Nanobody mutations against an Actinomycetes Nudix hydrolase domain-containing protein

Target sequence: MPDVVAAVLLAGDRVALFKRSRLVTGDAGRWHCVTGYLPAGADPLDHARVELVEETGLGGDDVVLARRGDRLVRLCPRGATWQVFPFLFRTARDALELNWEHDEYRWVRPADIDELDIVPWLWDVLSAVGRPGLLLDGA

Starting nanobody, numbered sequentially like the target: QVQLQESGGGLVQPGGSLRLSCAASGTIVSLDNMGWYRQAPGKERELVASIYSNGMEIYAESVEGRFTISRDNVKNTLYLQMNSLKPEDTAMYYCRDYDTGSWGQGTQVTVSS

The predicted pose of the binder on its target:
Amino acid sequence: MPDVVAAVLLAGDRVALFKRSRLVTGDAGRWHCVTGYLPAGADPLDHARVELVEETGLGGDDVVLARRGDRLVRLCPRGATWQVFPFLFRTARDALELNWEHDEYRWVRPADIDELDIVPWLWDVLSAVGRPGLLLDGA
Amino acid sequence: QVQLQESGGGLVQPGGSLRLSCAASGTIVSLDNMGWYRQAPGKERELVASIYSNGMEIYAESVEGRFTISRDNVKNTLYLQMNSLKPEDTAMYYCRDYDTGSWGQGTQVTVSS
């Protein structure tokens, strides 16, 4: 089972969400953060940066690592496990260049995320990197 | 539309176990995409575990191997089995329905010697 990096991109008080294209096999048309499979032996942070370049056009000078979230453990029904390595990056640049994996993007305040048809485990990623403004407050 | 009520919290010694329950009720109830969160005094609410419609479970690193999320769709109840409890697990525990955004009122877990 391949491990995954997840990169949440923040500009001001908004996170970037990306509508998964019709060409992907899972959760097509649903909104998520930048994700990608972690190649064997790769450093998760380095690979998260690679995925950001590929999926948004933002390179190393465009983004600043704001937080490394604790890893998440995914358990499949048949008992296989894999890990998600979540990261939060800040940017001052809100114009993104999408690749084939996404049809569109939006900068969304966390309170407005419920208005989109999201990939359900986005909440787990947001919790893992979340400090103020990224978690939906229950109180 | 959905109301969630947690129960099963209490005082337990380190190394002990508790099973939390989250009873769901309302007009249309589904446990398809659910999670457990916790909040210790002075800290932000954090993810503990999630379970999704396809059966995938997600766990925070701090509880992996010790906690198990499960559900009973006949009883409309979400569970969290907590084993090998540590003082660091002391918190108010909340269940959440991701489809509606609803939260329960919480149940206190206190782990102390």

All structures are predictions, and each effect on binding is judged from the modelled complex rather than measured.

1. D99->K reverses the charge of a binder CDR3 residue that has no steady target contact. The variant is predicted to perform better than the starting design and becomes the current lead. K99 makes no steady contact either, but binder Y37 gains a hydrogen bond to target S127 as binder L47 loses its backbone bond there. Any benefit is probably indirect.

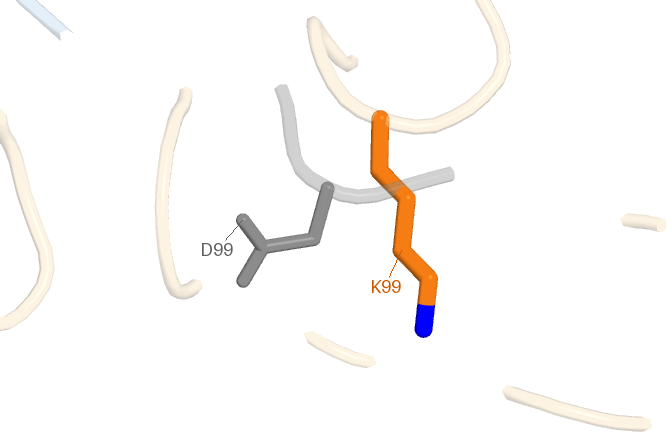
D99->K, with the old side chain gray and the new one orange; target residues would be blue, but none is close enough to draw. Dashes in these pictures mark polar contacts in a single prediction; the text counts only contacts that most of the models share.

2. Y52->W enlarges a CDR2 residue that packs on target P120 and D124 and hydrogen-bonds to both, reaching P120 through its backbone. This form is predicted to perform worse than the current lead. Tryptophan keeps the D124 bond and adds packing on target W123, but loses the bond to P120. The extra surface apparently cannot make up for the tyrosine hydroxyl.

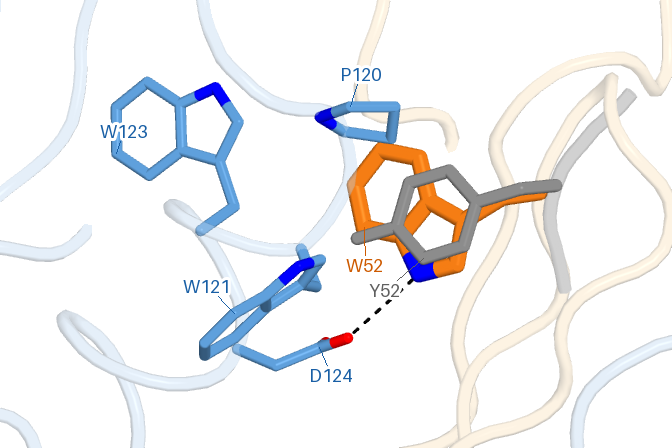
Y52->W with target P120, W121, W123 and D124.

3. S53->E and R96->H are made together. Binder S53, in CDR2, has no steady target contact, and R96, in CDR3, only grazes target W123. The pair is expected to make a stronger binder, and both mutations join the current lead. Neither new residue contacts the target steadily, so the contacts do not explain the gain, and neither can be credited alone.

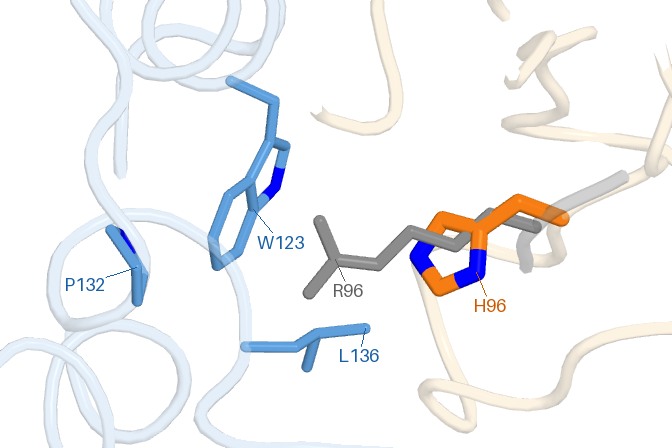
R96->H with target W123, P132 and L136.

4. I28->T puts a polar side chain at a CDR1 position with no steady target contact. The complex is predicted to form about as readily as with the current lead, and the mutation is not kept. T28 also stays clear of the target, which probably explains the tolerance. Binder Y37 picks up packing on target L136, to no evident benefit.

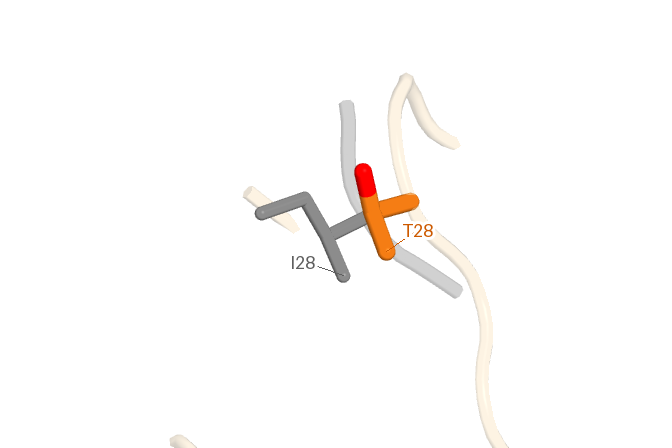
I28->T, with no target residue near enough to show.

5. E57->F and Y59->S alter the CDR2 stretch that lies along a target strand. Binder E57 and Y59 form backbone hydrogen bonds with target L75 and V73, respectively, and Y59 also packs on L75. Predicted association is strongly disfavored relative to the current lead. The model cannot place this binder confidently, so its contacts are unknown. The substitutions may unsettle the strand pairing, but their effects cannot be separated.

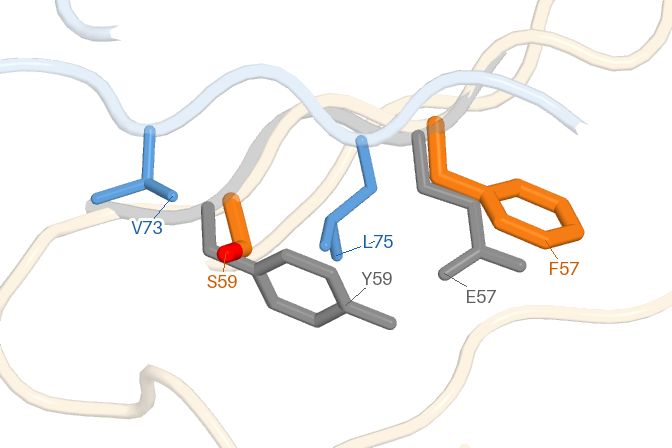
E57->F and Y59->S with target V73 and L75.

6. N54->V and E57->Y both fall in CDR2, where N54 brushes target P77 and E57 pairs with the backbone of target L75. The variant is predicted to bind much more loosely than the current lead. V54 still brushes P77, while Y57 keeps the backbone bond and adds packing on L75, so the contacts offer no explanation. An aromatic at 57 is shared with trial 5 and may be unsuitable, though neither trial isolates it.

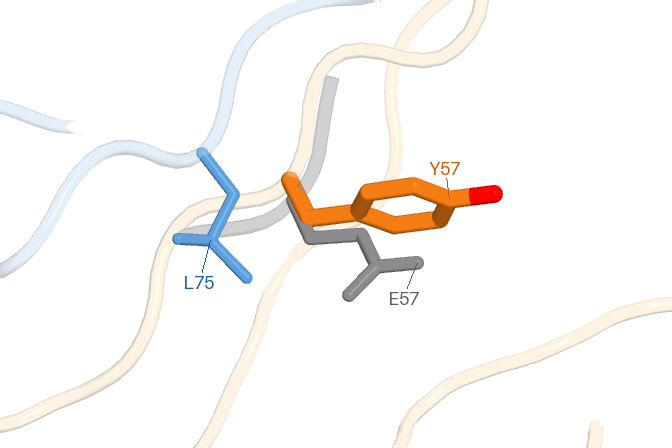
E57->Y with target L75.

7. Y59->F and Y98->L replace binder tyrosines. Y59 pairs with the backbone of target V73 and packs on L75, while Y98, in CDR3, packs on target W123. The variant is predicted to perform far worse than the current lead. The new residues keep these contacts, and binder E44 gains packing on target R131, leaving the drop unexplained. The missing hydroxyls or the loss of the ring at 98 could contribute.

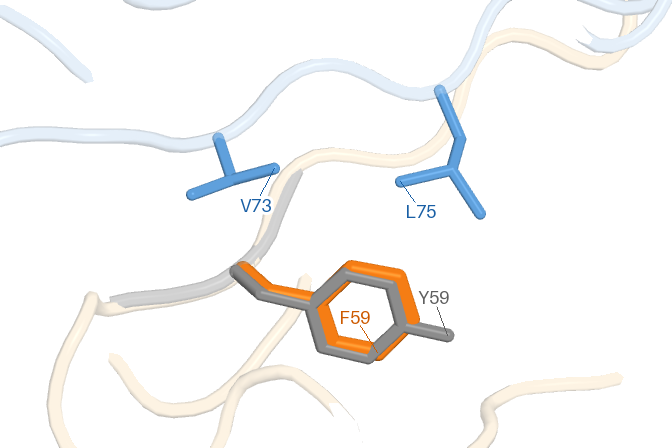
Y59->F with target V73 and L75.

8. I58->T shortens a CDR2 side chain that packs on target L72, R74, W121 and D124. This form performs better than the current lead in the predictions and replaces it. Threonine gives up W121, keeps the other packing and adds a hydrogen bond to D124. Binder M56 also leaves W121 and now packs on target L75, C76 and W82. A hydroxyl likely suits the D124 carboxylate better than a hydrocarbon does, and the repacking of M56 may help.

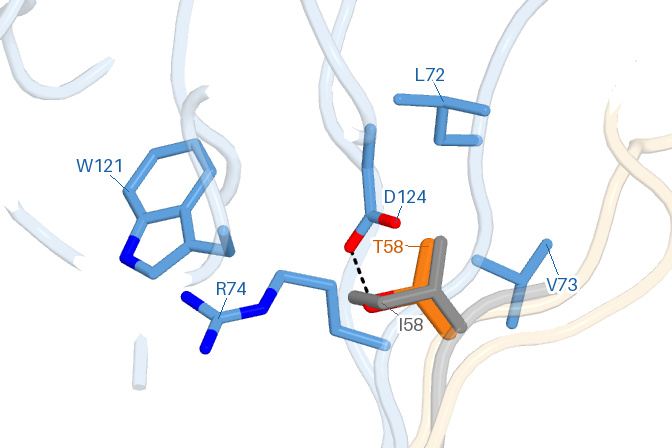
I58->T with target L72, V73, R74, W121 and D124.

9. M56->I introduces a branched side chain at the CDR2 position that packs on target R74, L75, C76 and W82. The swap is expected to leave a binder about as good as the current lead, and methionine stays. Isoleucine loses L75 but holds the rest, suggesting that this patch accepts hydrophobic side chains of different shapes.

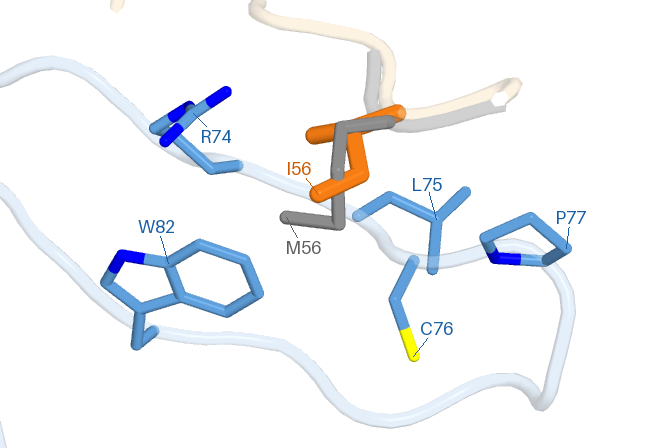
M56->I with target R74, L75, C76, P77 and W82.

10. Y98->W enlarges the CDR3 ring that packs on target W123. The complex is predicted to form less readily than with the current lead. W98 keeps that packing and also reaches target L136, so lost contact is not the explanation. The larger ring may simply fit less comfortably than tyrosine.

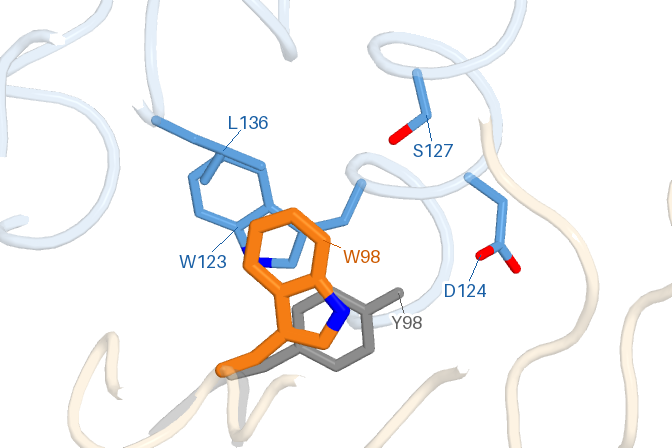
Y98->W with target W123, D124, S127 and L136.

11. E53->D shortens an acidic CDR2 residue that has no steady target contact. Predicted association is about on par with the current lead, which keeps E53. Aspartate also stays off the target and carries the same charge, so the difference in length probably matters little.

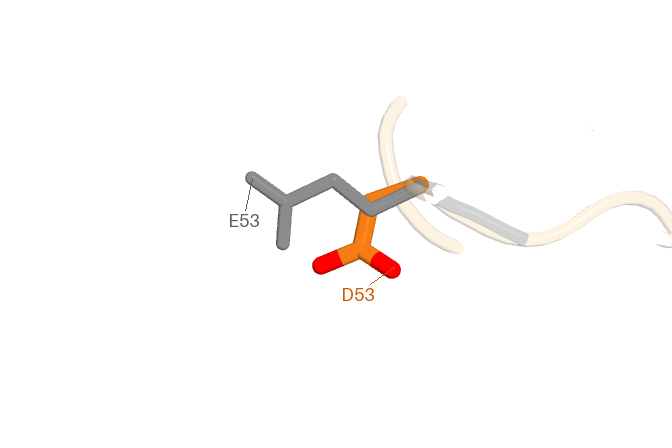
E53->D, with no target residue in drawing range.

12. S50->R and H96->A are combined. Binder S50, in CDR2, hydrogen-bonds to target D124, and H96, in CDR3, lightly touches target L136. The variant is predicted to bind far more loosely than the current lead. R50 forms a salt bridge with D124, and A96 has no steady contact. Binder Y98 gains packing on L136, while Y37 loses its hydrogen bond to target S127. Arginine may crowd the area around D124 despite its complementary charge, but the alanine could also be responsible.

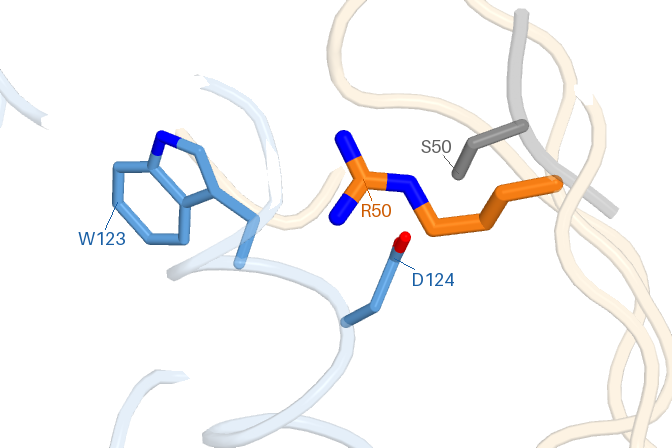
S50->R with target W123 and D124.

13. Y52->N puts a small amide in place of the CDR2 tyrosine, which packs on target P120, W121 and D124 and hydrogen-bonds to D124 and the P120 backbone. The variant is predicted to perform far worse than the current lead. Only the packing on P120 survives. Asparagine is polar, but seems too short to reach the hydrogen-bond partners or cover the helix surface.

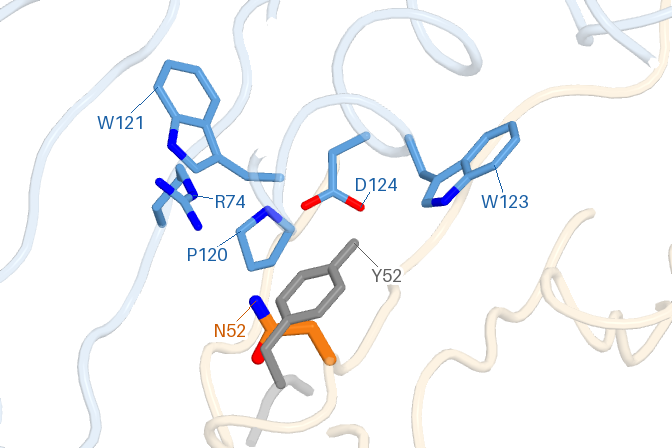
Y52->N with target R74, P120, W121, W123 and D124.

14. Y98->E places an acid at the CDR3 position that packs on target W123. This form is predicted to perform worse than the current lead. E98 makes only glancing contact with W123, and binder Y37 loses its hydrogen bond to target S127. A carboxylate is probably a poor partner for the tryptophan ring, particularly with acidic target D124 nearby.

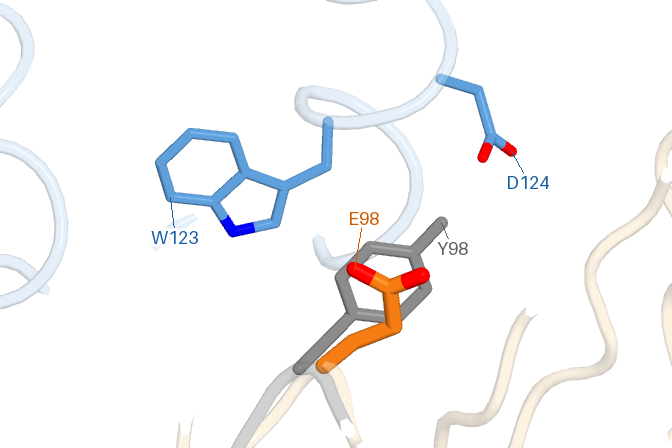
Y98->E with target W123 and D124.

15. Y52->A removes the CDR2 ring and hydroxyl that engage target P120, W121 and D124. The swap is expected to leave a much weaker binder than the current lead. Alanine only skims P120 and makes no hydrogen bonds to the target. Together with trials 2 and 13, this suggests that the site needs both the ring and its well-placed hydroxyl.

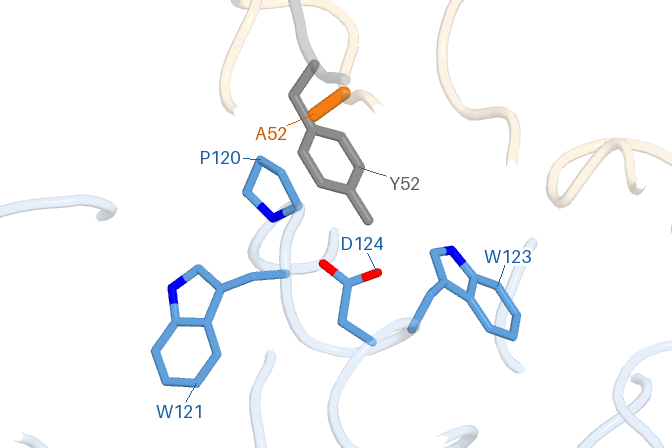
Y52->A with target P120, W121, W123 and D124.

The best design overall comes from trial 8 and carries S53->E, I58->T, R96->H and D99->K. Its interface is modelled with confidence, and it is predicted to bind far better than the starting nanobody.

Final sequence: QVQLQESGGGLVQPGGSLRLSCAASGTIVSLDNMGWYRQAPGKERELVASIYENGMETYAESVEGRFTISRDNVKNTLYLQMNSLKPEDTAMYYCHDYKTGSWGQGTQVTVSS

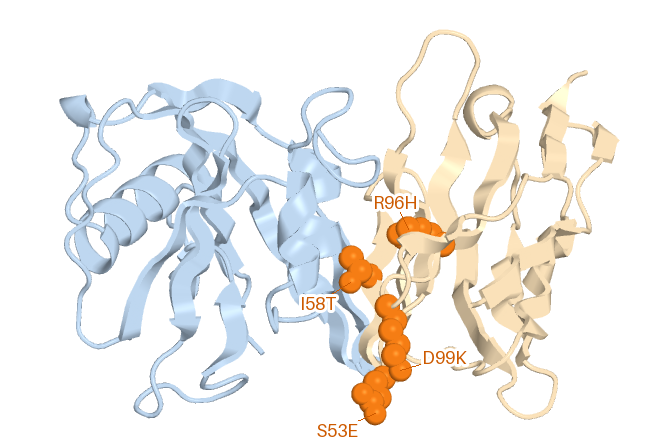
The final complex, with the target pale blue, the binder pale orange and the side chains that differ from the start as orange spheres.

The predictions favor a binder whose CDR2 engages both the target strand from L72 to C76 and the helical surface from P120 to S127. Target D124 takes hydrogen bonds from the hydroxyl-bearing binder residues S50, Y52 and T58. Tyrosine is clearly preferred at 52, where it also bonds to the P120 backbone, and threonine is favored over isoleucine at 58. Along the strand, binder E57 and Y59 provide backbone pairing, and either methionine or isoleucine serves at 56. In CDR3, tyrosine at 98 is the best partner tried for target W123.

The binder framework adds modelled contacts that no trial tests directly: Y37 bonds to target S127, E61 forms a salt bridge with target R71, and W103 packs on target L136. The predictions argue against smaller or larger residues at binder position 52 and against tryptophan or glutamate at 98. They also disfavor designs with arginine at 50, an aromatic at 57 or a replacement for Y59, although each of those appears only alongside another mutation.